The target is a DUF1795 domain-containing protein from Hyphomicrobiales.

Target sequence: MLMSKTVTASAFLLISLAISLPAQAAQHFVDEATGFTVQVPAGFDIGNRRADANHDILLDIVSLSGQPPVAGNSHALCAAGFRKNPPDFDQTQEDLSNPSAIRHMMTASRQALEQQGMKIESVDPINREDVAGFELTMIPPLGPDHRNFRLYMAFMDKPVGRMDLLCATTKDALLPAMGLIHAIRDRMTVTSP

Starting binder sequence: MTKEEIEELIKEVEALIERVEKEVDKLKEKVGEKYNEEFEQAIEVLRLLLFYLRRLVEDLEKQ

Folding the sequences together gives this model.
């Protein structure tokens, strides 16, 4: 009887240590001023906040395992960004989510990219009621050895601003990775006061 | 793909953005805001493409 209690206690401690290792892999980012939020699943990391000419907030998303593979040996699988609309922006969410408006933006995006030699594989509206959005997948015109490249782009609009997501992976990895990419896309939000 | 091939594509995308921006400026002078939503989206998608292409050049240079 007394020997069974010691073994049970040791087994629980080992389980606790194993469980604690996976917990450090989940990551999130929150910008307090805008409410821009990005959450990534276990096995991914969110880089430091940056800004550029097109984004008030820009974040790299890095696979810690190297899966899905990153096209072109880049360090980041995805980049997630946010840009505020001007203060005089006057469209409502209903205006932005108008199906005709989304189709016009999808068409404009496809045409601009095709003019640059991108092969568009898909253009689809994003099925979220909280944003007006669409996404594209494409092959860049970077030569025969780069026909293995696949780019994903998403744009998600609210009256407060625009979120975007760009991911680069390989031909055979894109379809298996789409669930992950959509999980990141669907956990990108902005809740401006 | 070589750095030079990527840089050539960057220049072509930059030239297209400039042409679209000129058209937006002309239309703003004539008619107002609604005319430019499609042209602005063309610019936005091309700028995101430029971001990727520039990143790809930077990563090649770090090797």
């Amino acid at each position: 009887m007394l020997m069974s209690k010691t073994v049970t206690a040791s087994a629980f401690l080992l389980i606790s240590l194993a469980i604690s290792l996976p917990a450090q892999a989940a990551q999130h980012f929150v910008d307090e001023a805008t409410g821009f939020t990005v959450q990534v699943p276990a096995g991914f990391d969110i880089g430091n906040r940056r800004a550029d000419a097109n984004h008030d907030i820009l974040l790299d998303i890095v696979s810690l395992s190297g899966q899905p593979p990153v096209a072109g040996n880049s360090h980041a699988l995805c980049a997630a960004g946010f840009r505020k609309n001007p203060p005089d922006f006057d469209q409502t969410q209903e205006d932005l989510s108008n199906p005709s408006a989304i189709r016009h933006m999808m068409t404009a995006s496809r045409q601009a990219l095709e003019q640059q030699g991108m092969k568009i594989e898909s253009v689809d509206p994003i099925n979220r009621e909280d944003v007006a959005g669409f996404e594209l997948t494409m092959i860049p015109p970077l030569g025969p050895d780069h026909r293995n490249f696949r780019l994903y782009m998403a744009f998600m609009d609210k009256p407060v601003g625009r979120m975007d997501l760009l991911c680069a992976t390989t031909k055979d990895a894109l379809l298996p990775a789409m669930g992950l990419i959509h999980a990141i896309r669907d956990r990108m939000t902005v809740t401006s006061p | 793909m070589t750095k030079e091939e990527i840089e050539e594509l960057i220049k072509e995308v930059e030239a297209l953005i400039e042409r679209v921006e000129k058209e937006v400026d002309k239309l703003k002078e004539k008619v107002g805001e609604k005319y430019n939503e499609e042209f602005e989206q063309a610019i936005e998608v091309l700028r995101l493409l430029l971001f990727y292409l520039r990143r790809l050049v930077e990563d090649l240079e770090k090797q």

All structures and binding effects described here are computed predictions, not laboratory measurements.

Following L9I and E37S, how does the binder compare with its parent, the starting design?

Prediction: It binds comparably, and the parent stays. In the binder's first helix, I9 only grazes target P141, which leucine rested against. In the second helix, S37 gives up a hydrogen bond to target Q91. Neither original contact seems essential.

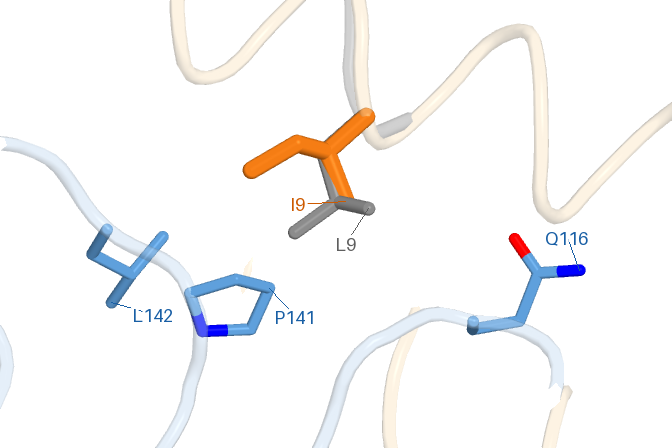
L9I near target P141 and L142, with the old side chain gray, the new one orange and target residues blue. Throughout, dashed lines are the polar contacts of just the one model drawn; the description keeps to bonds found in a majority of the models.

Would Y52W be worth keeping for binding purposes?

Prediction: Yes, binding improves, and this variant becomes the parent. On the second helix, tryptophan keeps tyrosine's contacts with target L151, L166 and A168 and also reaches P140, L142 and F149. This nonpolar pocket may prefer a ring without tyrosine's hydroxyl.

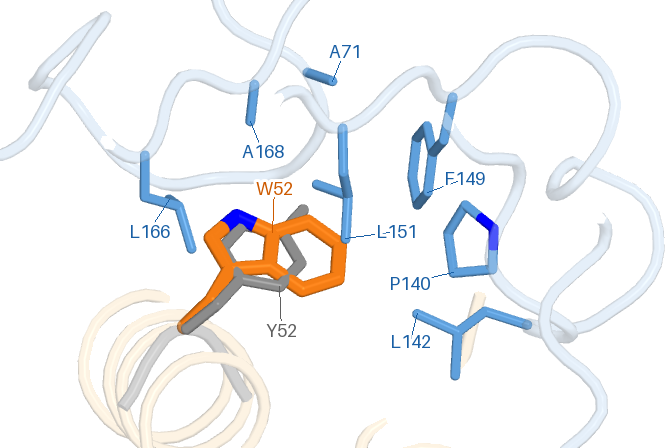
Y52W among target P140, L142, F149, L151, L166 and A168.

Do E12S and L16Q undermine what the parent does well?

Prediction: No, they improve binding, and both carry forward. On the first helix, S12 hydrogen-bonds to target Q116, which glutamate hardly reached. Q16 lies against target Q115 and Q116 as leucine did, but adds hydrogen bonds to both and to the A112 backbone. Polar partners seem to suit this patch, though neither change is tested alone.

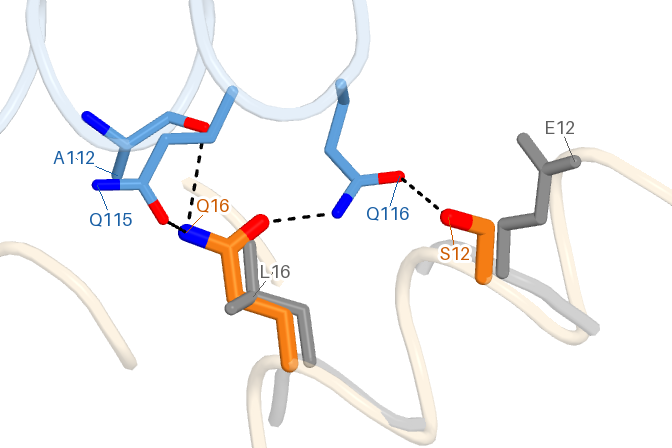
E12S and L16Q beside target A112, Q115 and Q116.

How do L9M and L60I change affinity for the target?

Prediction: They probably leave it unchanged, so the parent stays. M9 covers target P141 and L142 just as leucine does. Near the end of the second helix, I60 merely brushes target N73, as L60 does. Both swaps preserve the nonpolar chemistry.

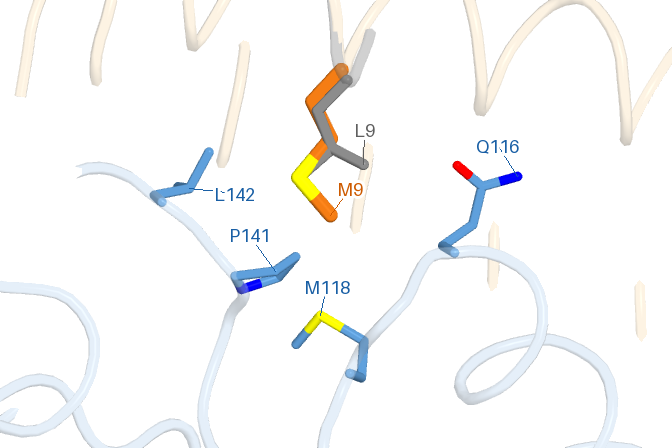
L9M beside target P141 and L142.

Would the L60H variant bind more weakly than the parent, or more strongly?

Prediction: Probably neither, and the change is set aside. Histidine makes as little contact with target N73 as leucine, suggesting that this peripheral position tolerates either chemistry.

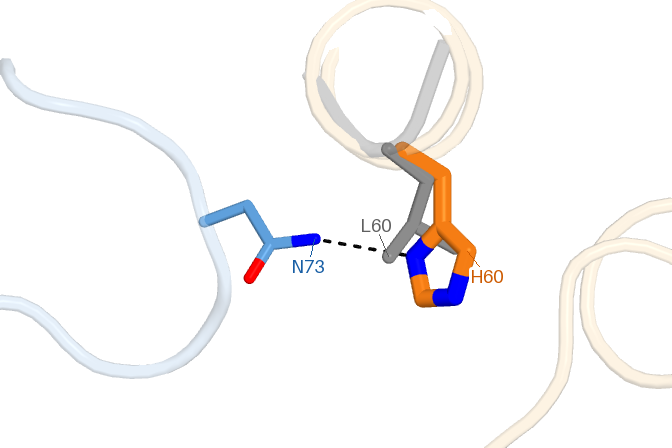
L60H near target N73.

Following W52F, how does the binder compare with the parent?

Prediction: It binds comparably, and W52 stays. Phenylalanine loses target P140 and L142 but still meets F149, L151, L166 and A168. Tryptophan's extra reach therefore looks dispensable. What both rings share, unlike tyrosine, is the lack of a hydroxyl.

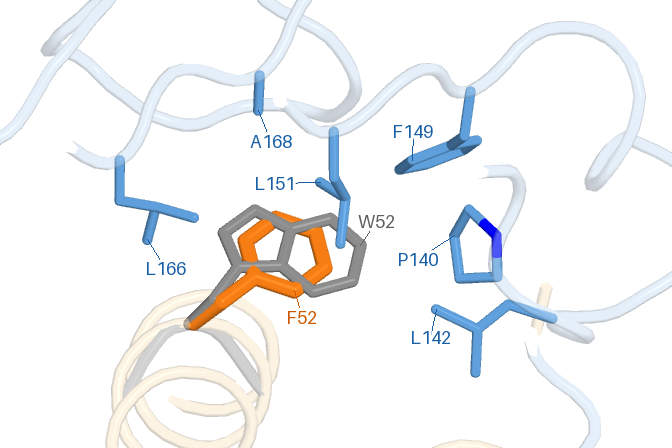
W52F among target P140, L142, F149, L151, L166 and A168.

Would E44A, R47Q and L56Q be worth keeping?

Prediction: Yes, binding improves, and this variant becomes the parent. Along the second helix, A44 gives up a salt bridge to target R83, Q47 adds a hydrogen bond to target N54, and Q56 turns a glancing contact into hydrogen bonds with the target's N73 loop. Binder Y35 also settles against target F89 and Q91. The new contacts may outweigh the lost bridge, but no single change can take the credit.

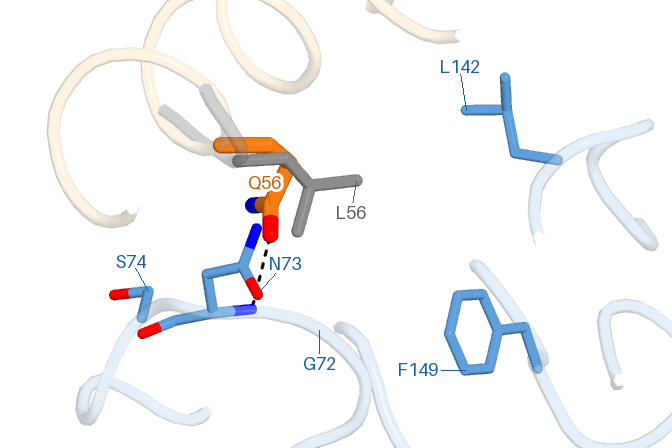
L56Q beside target G72, N73 and S74.

Does E38Q undermine what the parent does well?

Prediction: Yes, binding weakens, so E38 stays. Early in the second helix, glutamine keeps the contact with target H104 and even adds a hydrogen bond. However, binder Y35 leaves target F89 and Q91, and binder E37 leaves target A101. The negative charge may help position this stretch.

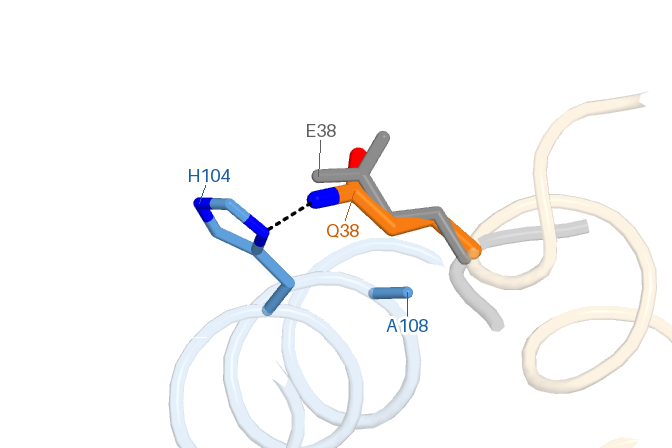
E38Q near target H104 and A108.

How do M1L, A42G and L49I change affinity?

Prediction: They probably lower it, and all are dropped. At the binder's N-terminus, L1 keeps target L142 and F149 and adds H146. In the second helix, I49 keeps target L113 and M118 and adds M153, while G42, like alanine, hardly meets the target. Glycine may loosen the helix, and binder Y35 loses its contacts, but the cause is not isolated.

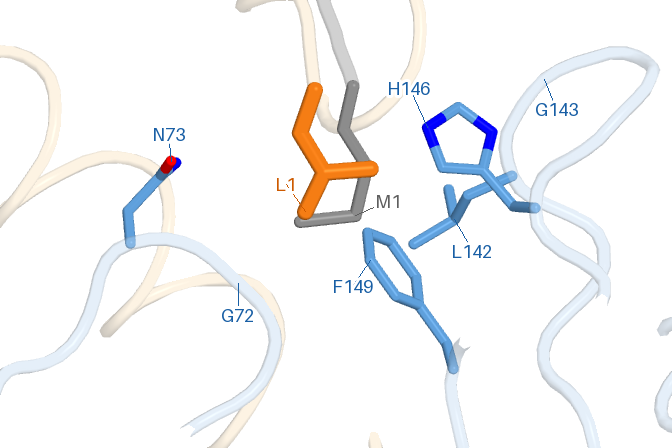
M1L near target L142, H146 and F149.

Would the D59E variant bind more weakly or more strongly?

Prediction: Probably neither, so D59 stays. Late in the second helix, the longer glutamate still touches target N73 but loses aspartate's hydrogen bond to S74. That bond appears to contribute little.

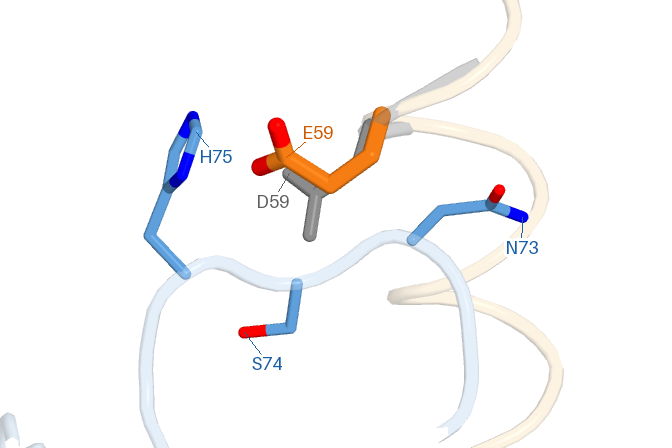
D59E beside target N73, S74 and H75.

Following M1I, I6F and E38L, how does the binder compare with the parent?

Prediction: It binds worse, and the parent stays. I1 trades target F149 for H146, F6 on the first helix presses more closely on target L142, and L38 touches target A108 as well as H104. Binder Y35 again loses its partners. The resemblance to E38Q points to the lost charge, though the other changes may contribute.

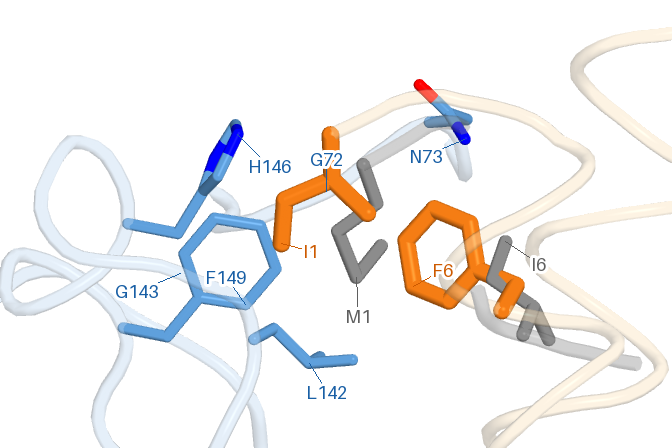
M1I and I6F near target L142, H146 and F149.

Would Y35L be worth keeping?

Prediction: No, binding declines, so Y35 stays. From the loop between the binder's helices, tyrosine lies against target F89 and Q91, whereas leucine finds no lasting partner. Binder E37 also loses target A101 and H104. Nonpolar character alone seems insufficient here.

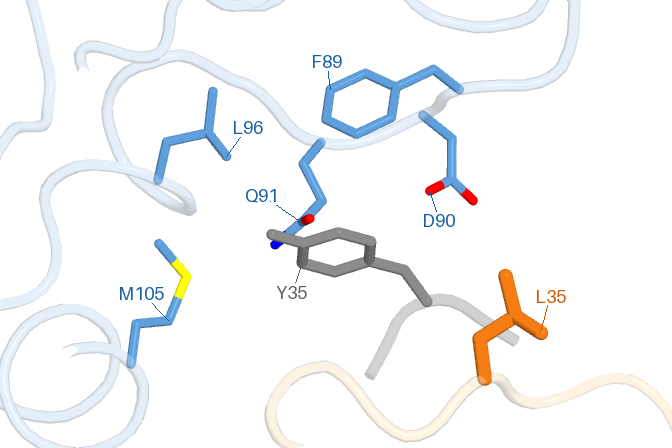
Y35L near target F89 and Q91.

Do Y35I, A44Q and Q56Y undermine what the parent does well?

Prediction: Yes, binding is far weaker, and none is kept. I35 loses target F89 and Q91, while Q44 gains a hydrogen bond to target R162. Y56 abandons the bonds to target N73 for contacts with G72, L142, H146 and F149, and binder M1, E5 and L9 lose contacts in that region. The bulky ring may crowd them, compounding the loss at position 35.

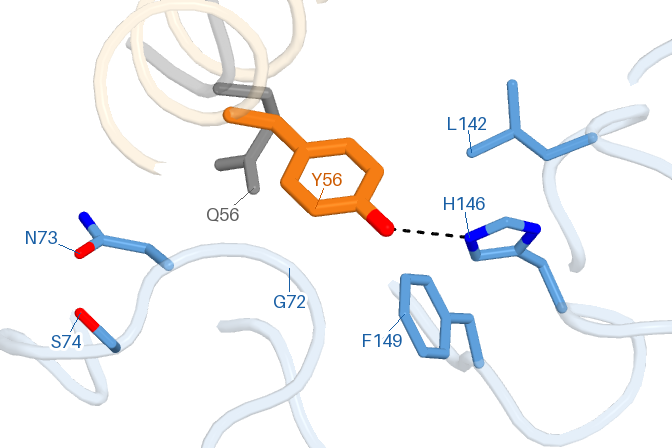
Q56Y among target G72, N73, L142, H146 and F149.

How does Q47N change affinity?

Prediction: It probably leaves it unchanged, and Q47 stays. The shorter asparagine still touches and hydrogen-bonds to target N54, so either amide seems to serve.

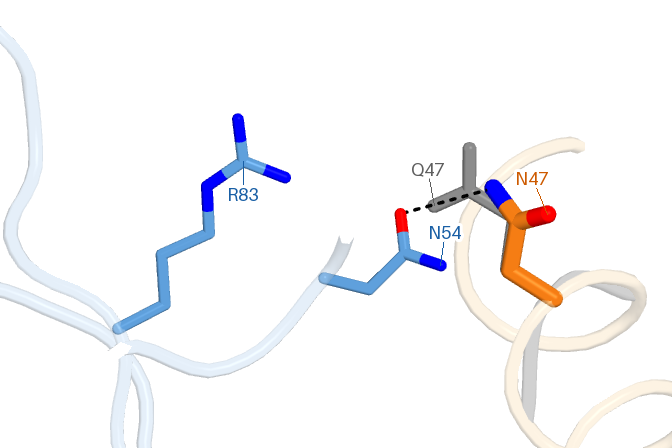
Q47N near target N54 and R83.

Would the variant with M1L, Q41K and L48E bind more weakly or more strongly?

Prediction: More weakly, most likely, so it is dropped. L1 keeps methionine's contacts. On the second helix, K41 exchanges hydrogen bonds to target S109 and R162 for a salt bridge to D157. E48 bonds to target H55 but loses L166, and puts a negative charge against nonpolar M153 and F155, close to acidic D164. That mismatch is a plausible cause, though untested alone.

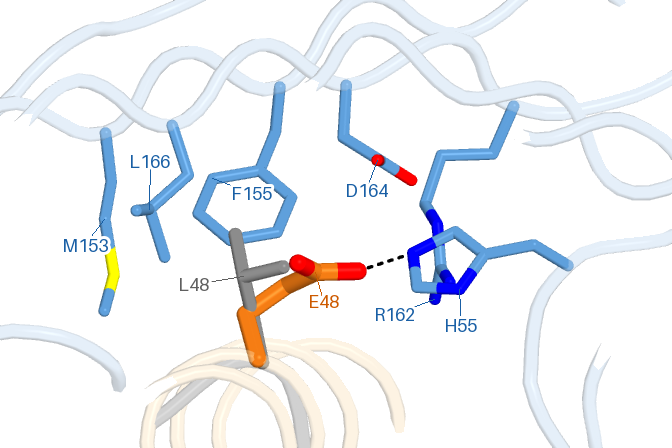
L48E among target H55, M153, F155, D164 and L166.

Following Y35Q, how does the binder compare with the parent?

Prediction: It binds worse, and Y35 stays. Like leucine, glutamine fails to hold target F89 and Q91, and binder E37 slips from target A101 and H104. With both polar and aliphatic replacements falling short, the aromatic ring probably matters.

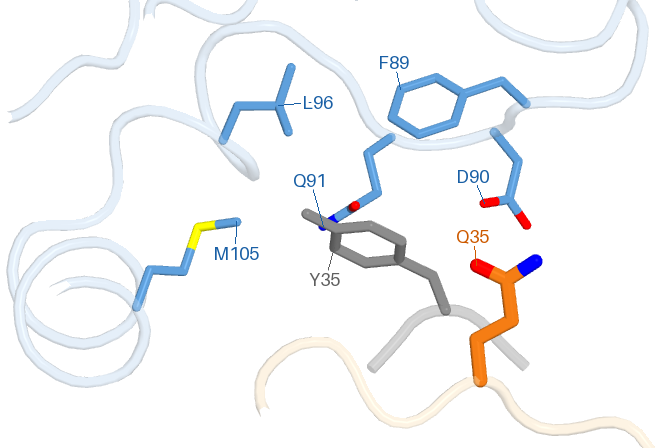
Y35Q near target F89 and Q91.

Would E38N be worth keeping?

Prediction: No, binding declines, so E38 stays. Asparagine still touches target H104, but binder Y35 loses target F89 and Q91. Every neutral replacement at 38 shares this loss, suggesting that the acid helps arrange the neighboring loop.

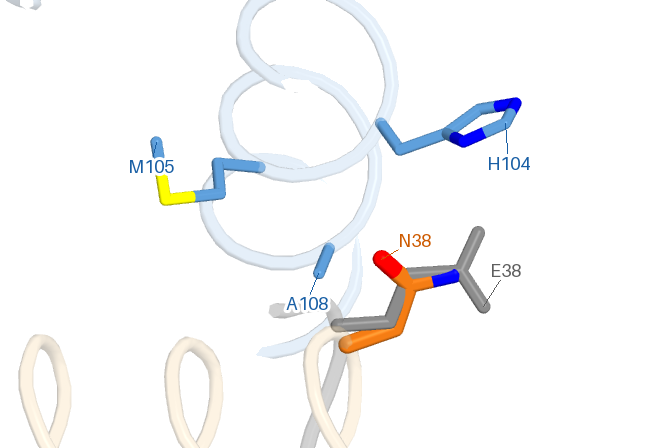
E38N near target H104, M105 and A108.

Do F39K, F51M and D59E undermine what the parent does well?

Prediction: No, binding keeps pace, and the parent stays. On the second helix, neither residue at 39 engages the target consistently. M51 keeps target L58 and trades A79 for L166, apparently an adequate nonpolar substitute. E59 touches target N73 and S74 without aspartate's hydrogen bond.

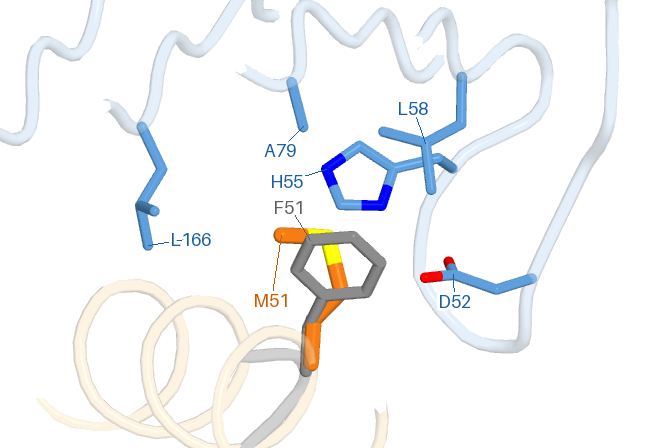
F51M near target L58, A79 and L166.

The best design overall carries E12S, L16Q, E44A, R47Q, Y52W and L56Q. It has a confidently modelled interface and is predicted to bind far better than the starting design.

Final binder sequence: MTKEEIEELIKSVEAQIERVEKEVDKLKEKVGEKYNEEFEQAIAVLQLLLFWLRRQVEDLEKQ

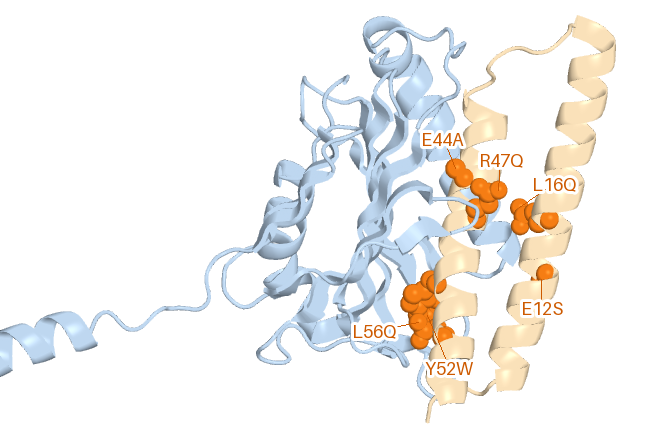
The final complex, with the target pale blue, the binder pale orange and side chains that differ from the start as orange spheres.

What does this target want from a binder?

The predictions favor a nonpolar core on the binder's second helix. V45, L48, L49 and F51 cover target L58, L113, M118, M153, F155 and L166, while tryptophan or phenylalanine at 52 fills the pocket by target L151 and A168.

Around that core, they favor neutral hydrogen-bonding side chains: S12 and Q16 for target Q115 and Q116, Q41 for target S109 and R162, an amide at 47 for target N54, and Q56 for the target's N73 loop. They also favor keeping binder Y35 against target F89 and Q91, with glutamate nearby at 38. Binder positions 9, 59 and 60 tolerate the replacements tried.

The predictions argue against losing the ring at 35 or the charge at 38. Glycine at 42, an acid at 48 and a bulky ring at 56 also look best avoided, though each is tested only alongside other changes.